The target was a DUF4158 domain-containing protein from Francisella noatunensis, and the sequence used may represent a single domain of it.

Target sequence: MSQFQVLPEYDAQQFDKPPKFNNQERISFFIMDKILDHVFVRNSNPDARVGAILQLGYFKATNKFYNINSYYKQDIRYISDLLNVDYKTINLLRNYPSTSKSNHKRLILEGLGFESFYKHKDLFDETIKNFVANQMLPRKIIYSVIDIFNEKKIETPSYDAFCKSITKHFRDFESSNIEQLDKILTKNLFLC

The site comprised helical surfaces at V132–I141 and I166–L189, with loop residues at Q3–P8, Q135–L137 and C192. The starting design was a 94-residue minibinder.

Starting binder sequence: MIEITKEDVIRLYTAFLRQGFYGLPNPEFIEQAKKEIERFKQGGYAESPNLQRIVELNDRWLASDDEAEKQELSGEIQSVAIDLAREWVRRQNQ

Predicted structure:
């Protein structure tokens, strides 16, 4: 079952990439925040410490988490220098365990007063269903849902989550309209 | 001249539903809508006021860079596609 690409190709490619920070933004977003005290007290793994600061910084900027394969080398280097670690020894893909990543996401959400996307999937799908039924353009749907979720302090999901929900609800809308058209094409053959 | 079937009517309508919903210039949806228009022209609808109106509205849709205008045009195209479907039914009953 294929899904529609609902954004222009460039915007779709950029949706799940972290924001590109300038030097001032790195200073502001990549900090040893007290939200992460538990990480620094209990975890001596330098990759996990660097990864936690990256996750927090990107989340503060955008209310989203990103795949670690999308993290920028420049940001990893900056944080490594902040922690007095040789950035050449940092390999997040290999050395940042998935359990630690998940725990750090939870710490970040709790510390910032946000809720995980998965707790609000029904709200997400119902909101999109209503916007599709009103024929709102997919790009407007995405940004309207992001605004709603930002206001409610709910984690913004990946592009794929938007595409799957929009595609499903559009297909249901399409099928309903085709059913109504089929009735016209069948019933009106005898009324003429 | 080719025969226009119920499936052809549904396919034309569906093409414009998808074009209108996507809203962005998607070459595949744009080409599909043009293909369905051309099929109707070859099926005896070249002089149909409903098909000519769809062509006119679609040309305006393609030329517009205003999302609100495109949305209005898509709604109009979808409405005229229903009128074209009713025209098809009348022709079947002749």
């Amino acid at each position: 079952m294929s899904q529609f690409q609902v954004l222009p190709e460039y915007d779709a490619q950029q949706f799940d990439k972290p924001p590109k920070f300038n030097n001032q933004e790195r200073i502001s977003f990549f900090i040893m925040d007290k939200i992460l005290d538990h990480v620094f007290v209990r975890n001596s793994n330098p990759d996990a410490r660097v990864g936690a600061i990256l996750q927090l910084g990107y989340f503060k900027a955008t209310n989203k988490f990103y795949n670690i394969n999308s993290y920028y080398k420049q940001d990893i280097r900056y944080i490594s220098d902040l922690l007095n670690v040789d950035y050449k020894t940092i390999n997040l893909l290999r050395n940042y365990p998935s359990t630690s990543k998940s725990n750090h996401k939870r710490l970040i959400l709790e510390g910032l007063g946000f809720e995980s996307f998965y707790k609000h999937k029904d709200l997400f799908d119902e909101t999109i269903k209503n916007f599709v039924a009103n024929q709102m353009l997919p790009r407007k749907i995405i940004y309207s849902v992001i605004d709603i979720f930002n206001e409610k302090k709910i984690e913004t999901p990946s592009y794929d989550a938007f595409c799957k929900s929009i595609t499903k609800h559009f297909r249901d809308f399409e099928s309903s309209n085709i059913e109504q058209l089929d009735k016209i094409l069948t019933k009106n053959l005898f009324l003429c | 001249m080719i025969e226009i079937t119920k499936e052809d009517v549904i396919r034309l309508y569906t093409a414009f539903l998808r074009q209108g919903f996507y809203g962005l210039p998607n070459p595949e949806f744009i080409e599909q809508a043009k293909k369905e228009i051309e099929r109707f022209k070859q099926g005896g609808y070249a002089e149909s006021p409903n098909l000519q109106r769809i062509v006119e509205l679609n040309d305006r849709w393609l030329a517009s860079d205003d999302e609100a205008e495109k949305q209005e045009l898509s709604g109009e195209i979808q409405s005229v596609a229903i009128d074209l479907a009713r025209e098809w039914v009348r022709r079947q009953n002749q």

All structures and binding outcomes were computed, and none was measured. Each variant was made from, and compared with, the best design up to that point (the baseline). All substitutions were in the binder.

## Variant 1

When F21->S + Y22->G + N93->A was introduced, the predicted complex was weaker. In helix 1, F21 had packed against target V132, P138, I166 and F170, whereas serine reached only F170. Glycine lost the hydrogen bond from Y22 to the target Q5 backbone, and alanine in helix 4 lost that from N93 to the target N188 backbone. Reduced aromatic packing was a plausible cause, but the effects could not be separated.

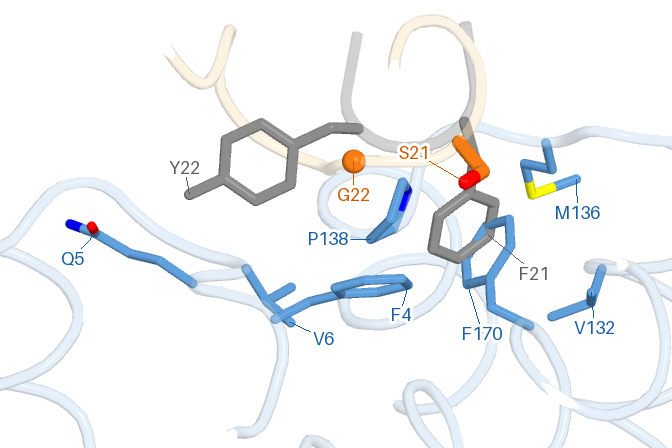
F21->S + Y22->G near target Q5, V132, P138 and F170, with old side chains in gray, new ones in orange and target residues in blue. The close-ups each come from a single predicted structure, whose polar contacts are dashed; a bond that most other predictions lack is treated as absent in the text.

## Variant 2

With A68->D in place, the binder roughly matched the baseline in predicted binding. The helix 4 alanine had made no stable contact, and aspartate formed a salt bridge with target K140. The cost of desolvating the charges may have offset their attraction.

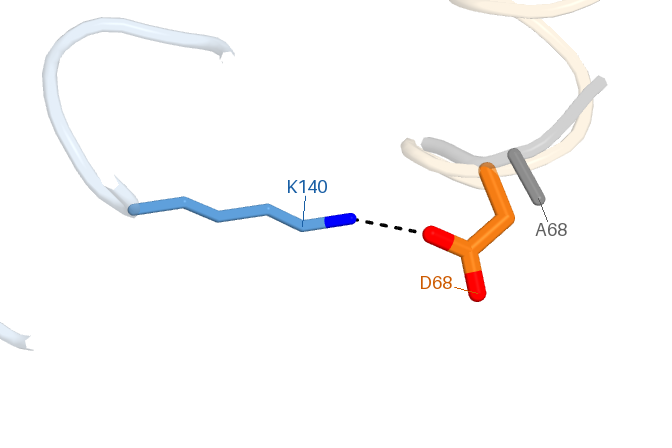
A68->D beside target K140.

## Variant 3

Introducing F21->V + Q78->N + W88->L left predicted affinity about the same. Valine retained target P138 and F170 but lost V132 and I166. In helix 4, N78 hydrogen-bonded to target Q135, which glutamine had only grazed, while L88 lost most of the tryptophan's contact with target L185. A smaller hydrophobic residue at position 21 appeared tolerable in this combination.

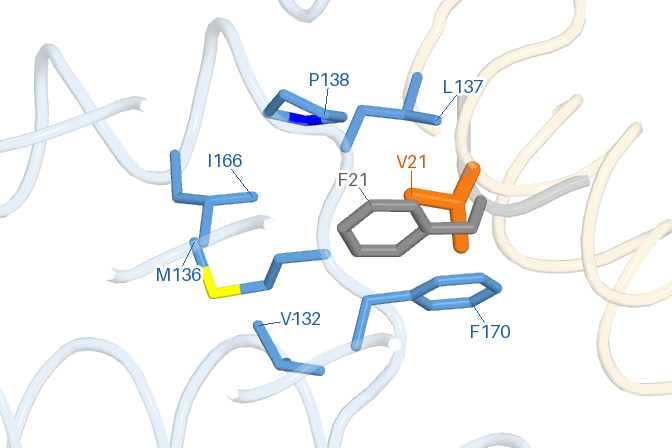
F21->V near target V132, P138, I166 and F170.

## Variant 4

Carrying L24->I, the binder was predicted to bind much as before. This residue, in the loop after helix 1, kept its contact with target P8 and lost L7, suggesting that its exact shape mattered little.

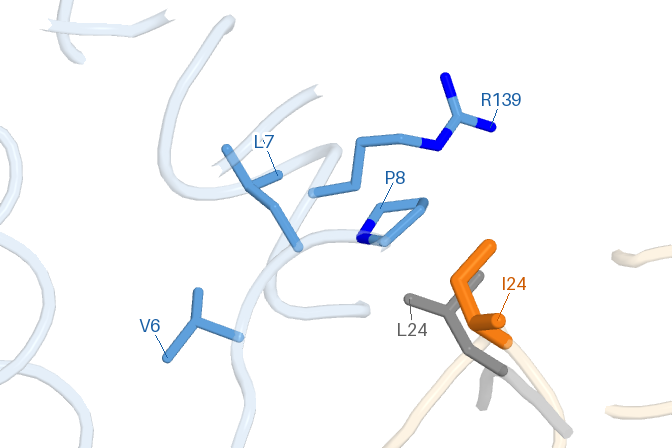
L24->I near target L7 and P8.

## Variant 5

The Y22->F variant far outperformed the baseline in predicted binding. At the end of helix 1, tyrosine had packed against target Q5 and hydrogen-bonded to its backbone. Phenylalanine instead lay among target F4, V6, P138, I166 and F170, while the neighboring binder F21 shifted from P138 and I166 toward Q135 and F173. Removing the hydroxyl probably let the ring enter a hydrophobic pocket where a polar group would be costly to bury. This variant became the baseline.

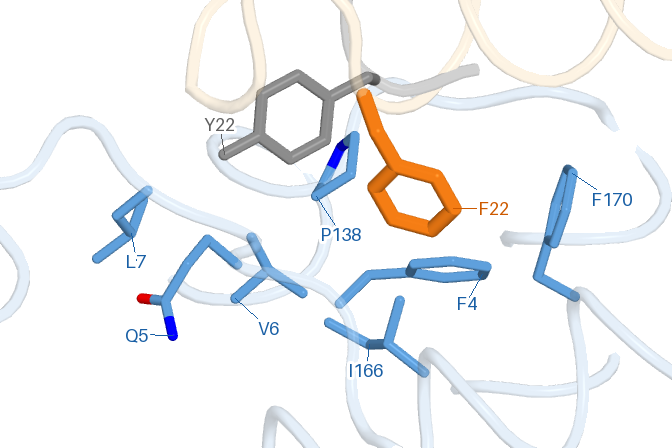
Y22->F among target F4, Q5, V6, P138, I166 and F170.

## Variant 6

For P25->N, the calculations showed essentially no change from the baseline. The loop proline had packed against target Q5, V6 and L7. Asparagine contacted Q5, L7 and P8 and hydrogen-bonded to the V6 backbone. Losses elsewhere, including the bond from binder N93 to target N188, may have balanced this gain.

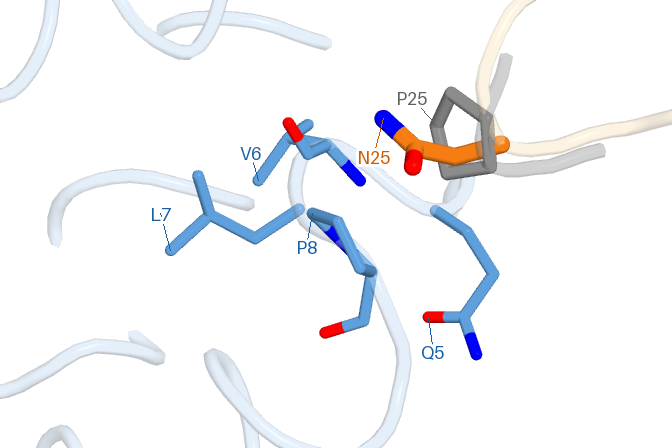
P25->N along target Q5, V6, L7 and P8.

## Variant 7

When A68->D was introduced into the F22 baseline, the predicted complex was about as tight as before. Aspartate again paired with target K140 where alanine had made no lasting contact, and again the salt bridge alone brought no clear benefit.

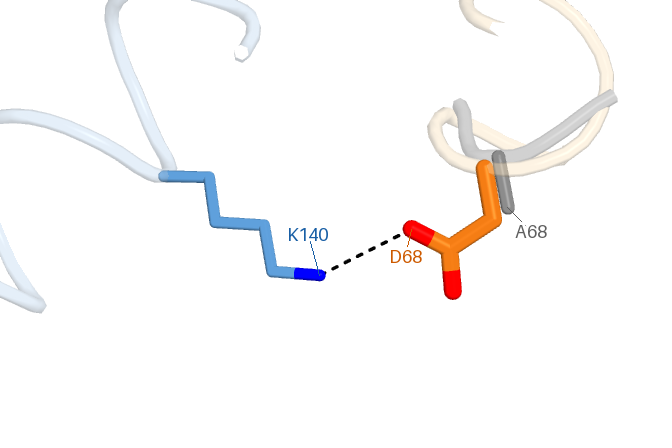
A68->D with target K140.

## Variant 8

With F21->E in place, the binder fell far below the baseline in predicted binding. Phenylalanine had packed against target V132, Q135, F170 and F173. Glutamate kept only F170 and lay close to the like charge of target E174, while binder L17 lost contact with F170 and F173. Lost hydrophobic packing and charge repulsion probably both contributed.

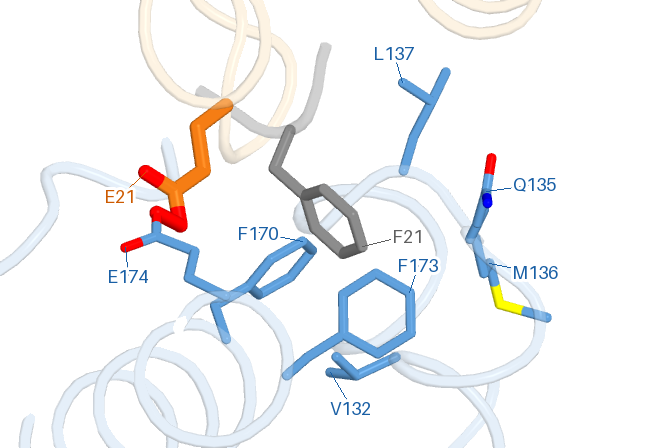
F21->E near target V132, Q135, F170, F173 and E174.

## Variant 9

Introducing Y13->K + F21->R + N93->L sharply lowered predicted affinity. Arginine contacted target F4 and F170 and formed a salt bridge with E174, but lost V132, Q135 and F173. In helix 1, K13 kept the tyrosine's contact with target L181 and hydrogen-bonded to N177, while L93 lost the bond to the target N188 backbone. No substitution was isolated, but together with variant 8 the result suggested that neither charge suited position 21.

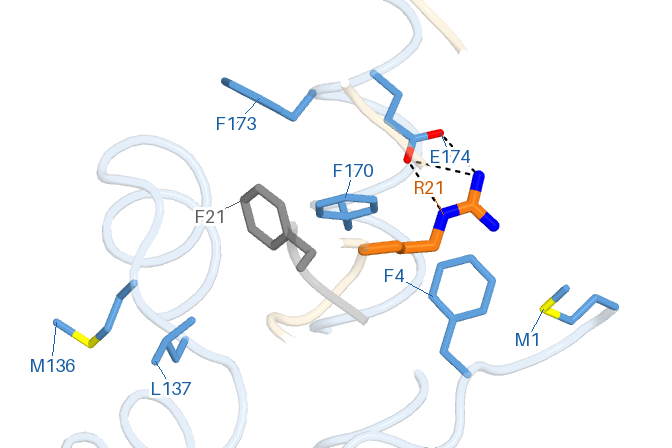
F21->R near target F4, F170, F173 and E174.

## Variant 10

Carrying N50->F, the binder had about the same predicted affinity. Neither side chain at this helix 3 position made stable contact with the target, so the added ring had nothing there to pack against.

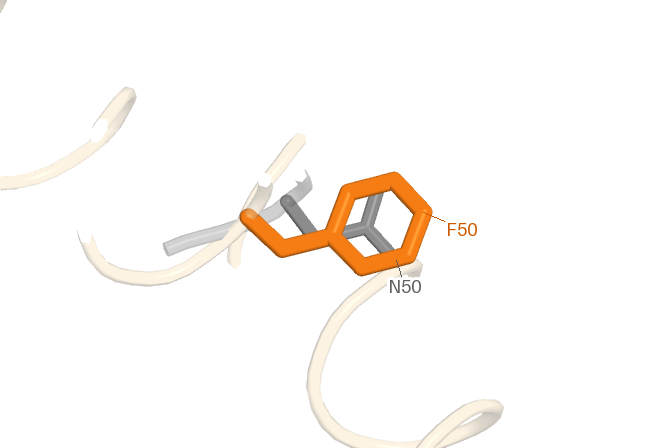
N50->F, with no target residue close enough to be drawn.

## Variant 11

The F22->Y + E67->R + I82->A variant underperformed the baseline in predicted binding. The restored tyrosine kept target F4 and F170 but lost V6, P138 and I166, consistent with the hydroxyl hindering entry into the pocket. In helix 4, R67 replaced a salt bridge to target R139 with a like-charge pairing, and A82 lost marginal contacts with target L181 and I184. Variant 5 implicated the tyrosine, although the other substitutions may have contributed.

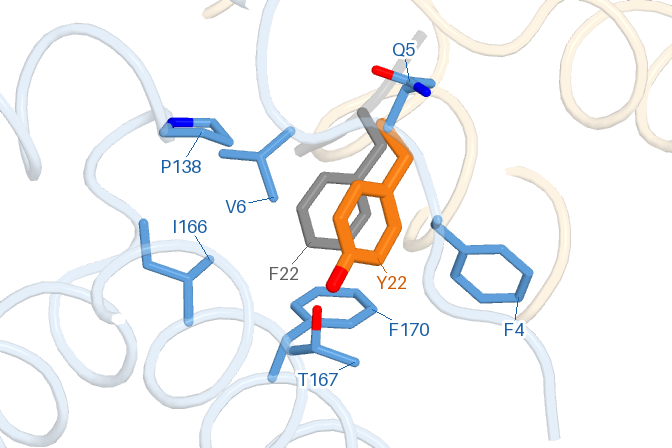
F22->Y near target F4, V6, P138, I166 and F170.

## Variant 12

For V80->L, predicted binding showed no appreciable change. Neither residue at this helix 4 position engaged the target. The nearby hydrogen bond from binder Q78 to target Q135 disappeared without evident cost.

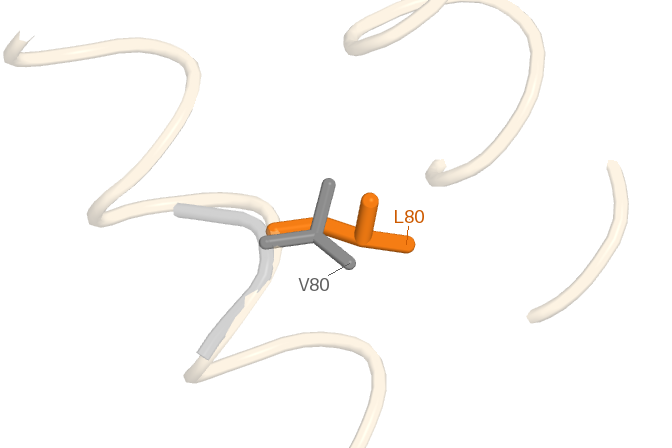
V80->L, with no target residue near enough to show.

## Variant 13

When I82->L was introduced, the predicted complex was essentially no different in strength. Both isomers only brushed target L181 and I184, so the change in branching probably had little surface to act on.

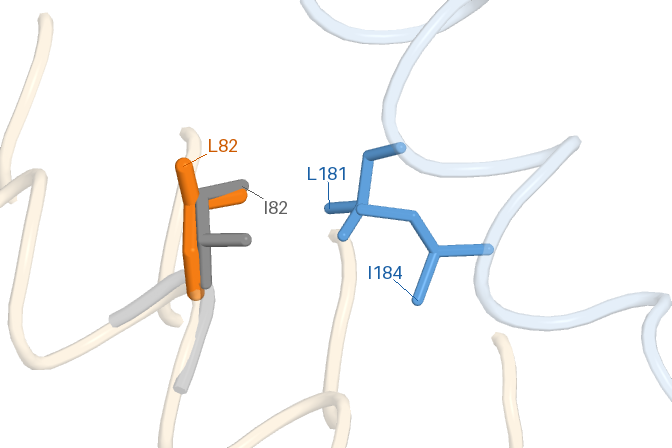
I82->L near target L181 and I184.

## Variant 14

With P25->N + F29->L + A68->D in place, the binder outperformed the baseline in predicted binding. N25 again hydrogen-bonded to the target V6 backbone, and D68 paired with target K140. In helix 2, L29 retained the phenylalanine's contact with target F4. Elsewhere, binder Y13 regained a hydrogen bond to target N177, and binder R18 gained contact with F4.

P25->N and A68->D had each been neutral alone, and F29->L was never tested separately. The gain could therefore have come from the leucine or from the combination. All three were carried into the new baseline.

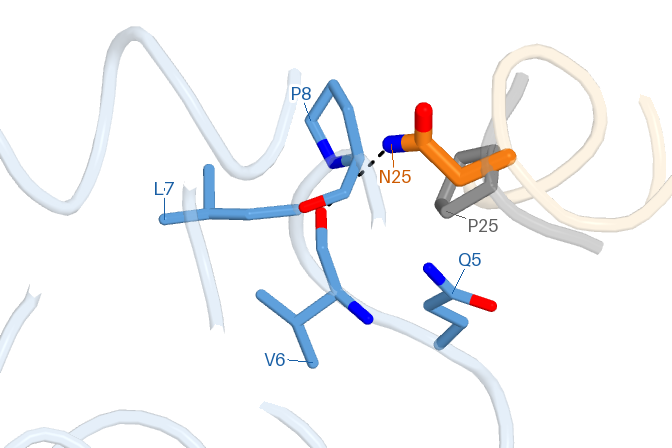
P25->N beside target Q5, V6, L7 and P8.

## Variant 15

Introducing W88->Y kept predicted affinity near the baseline. Tyrosine packed against target L185 as tryptophan had, suggesting that the smaller ring sufficed at this helix 4 position.

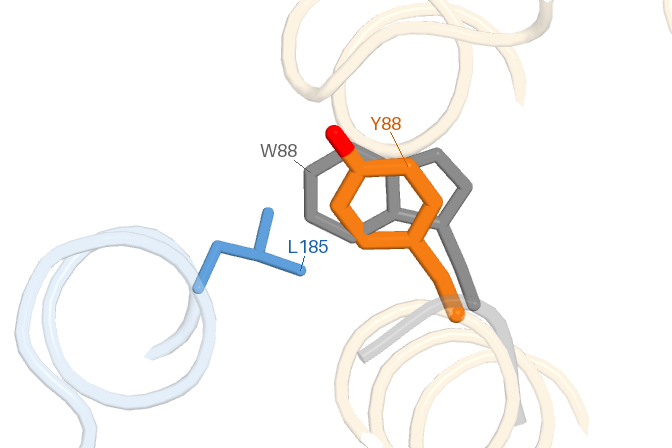
W88->Y against target L185.

## Variant 16

Carrying V9->F + N26->G + A85->V, the binder was predicted to bind less well. F9 in helix 1 kept the valine's contact with target L185, and V85 in helix 4 packed against it where alanine had barely reached. Binder I10 and V89 both lost L185, possibly through crowding. In the loop, glycine removed the contacts of N26 with target F4 and Q5, including a hydrogen bond to the Q5 backbone. Either effect could have explained the decline.

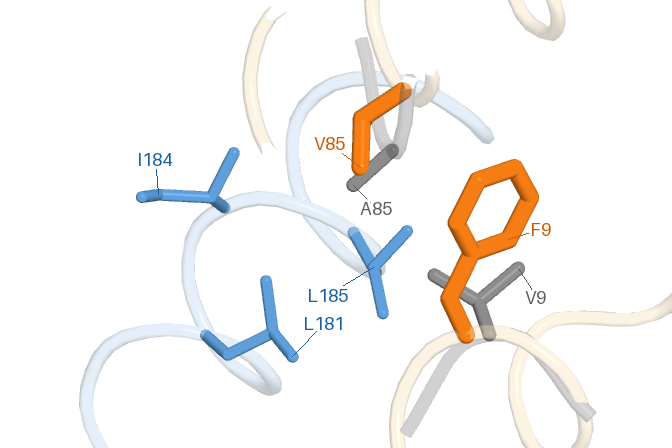
A85->V + V9->F near target L181, I184 and L185.

## Variant 17

The E67->D variant paralleled the baseline in predicted binding. The shorter side chain still packed against target L137 but lost the salt bridge to R139, suggesting that this ion pair contributed little.

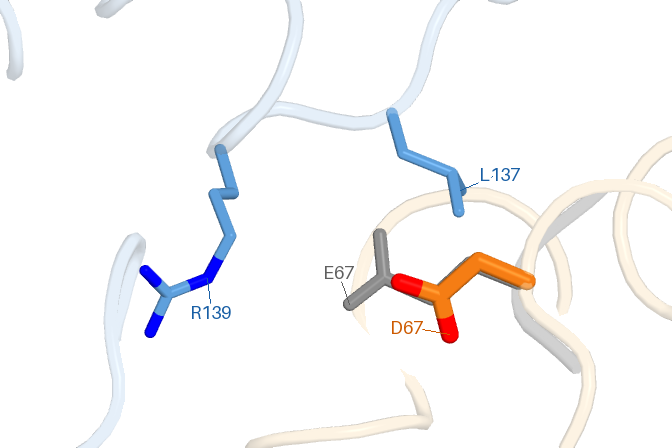
E67->D near target L137 and R139.

## Resulting design and interface preferences

The best design was variant 14, carrying Y22->F + P25->N + F29->L + A68->D relative to the start. Its predicted binding was far better than that of the starting design, and its interface was modelled with confidence.

Final binder sequence: MIEITKEDVIRLYTAFLRQGFFGLNNPELIEQAKKEIERFKQGGYAESPNLQRIVELNDRWLASDDEDEKQELSGEIQSVAIDLAREWVRRQNQ

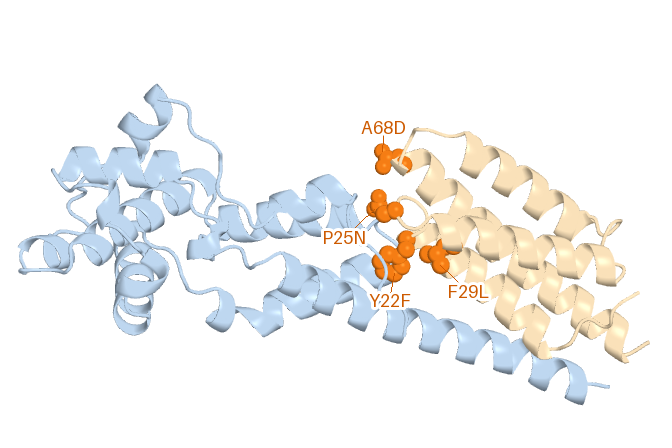
The final complex, with the target in pale blue, the binder in pale orange and side chains that differ from the start as orange spheres.

Above all, the predictions favored hydrophobic side chains at binder positions 21 and 22, against the patch formed by target F4, V132, P138, I141, I166 and F170. Phenylalanine was clearly preferred to tyrosine at 22. It also suited 21, where valine was tolerated in one combination.

Along the target's N-terminal loop, the favored design placed N25 and N26 in hydrogen bonds with the backbone and L29 against F4. Along the target helix, binder V9, I10, Y13, L17 and V89 covered the surface from F170 to L185, with tryptophan or tyrosine acceptable at 88. Binder K6, R18, E67 and D68 paired with target D182, E174, R139 and K140, respectively, although adding the K140 pair or removing the R139 pair alone changed little.

The predictions argued against charge at binder position 21 and a hydroxyl on the ring at 22. Less certainly, because these changes came only in combinations, they disfavored serine at 21, glycine at 22 or 26, a positive charge facing target R139, and added bulk around target L185.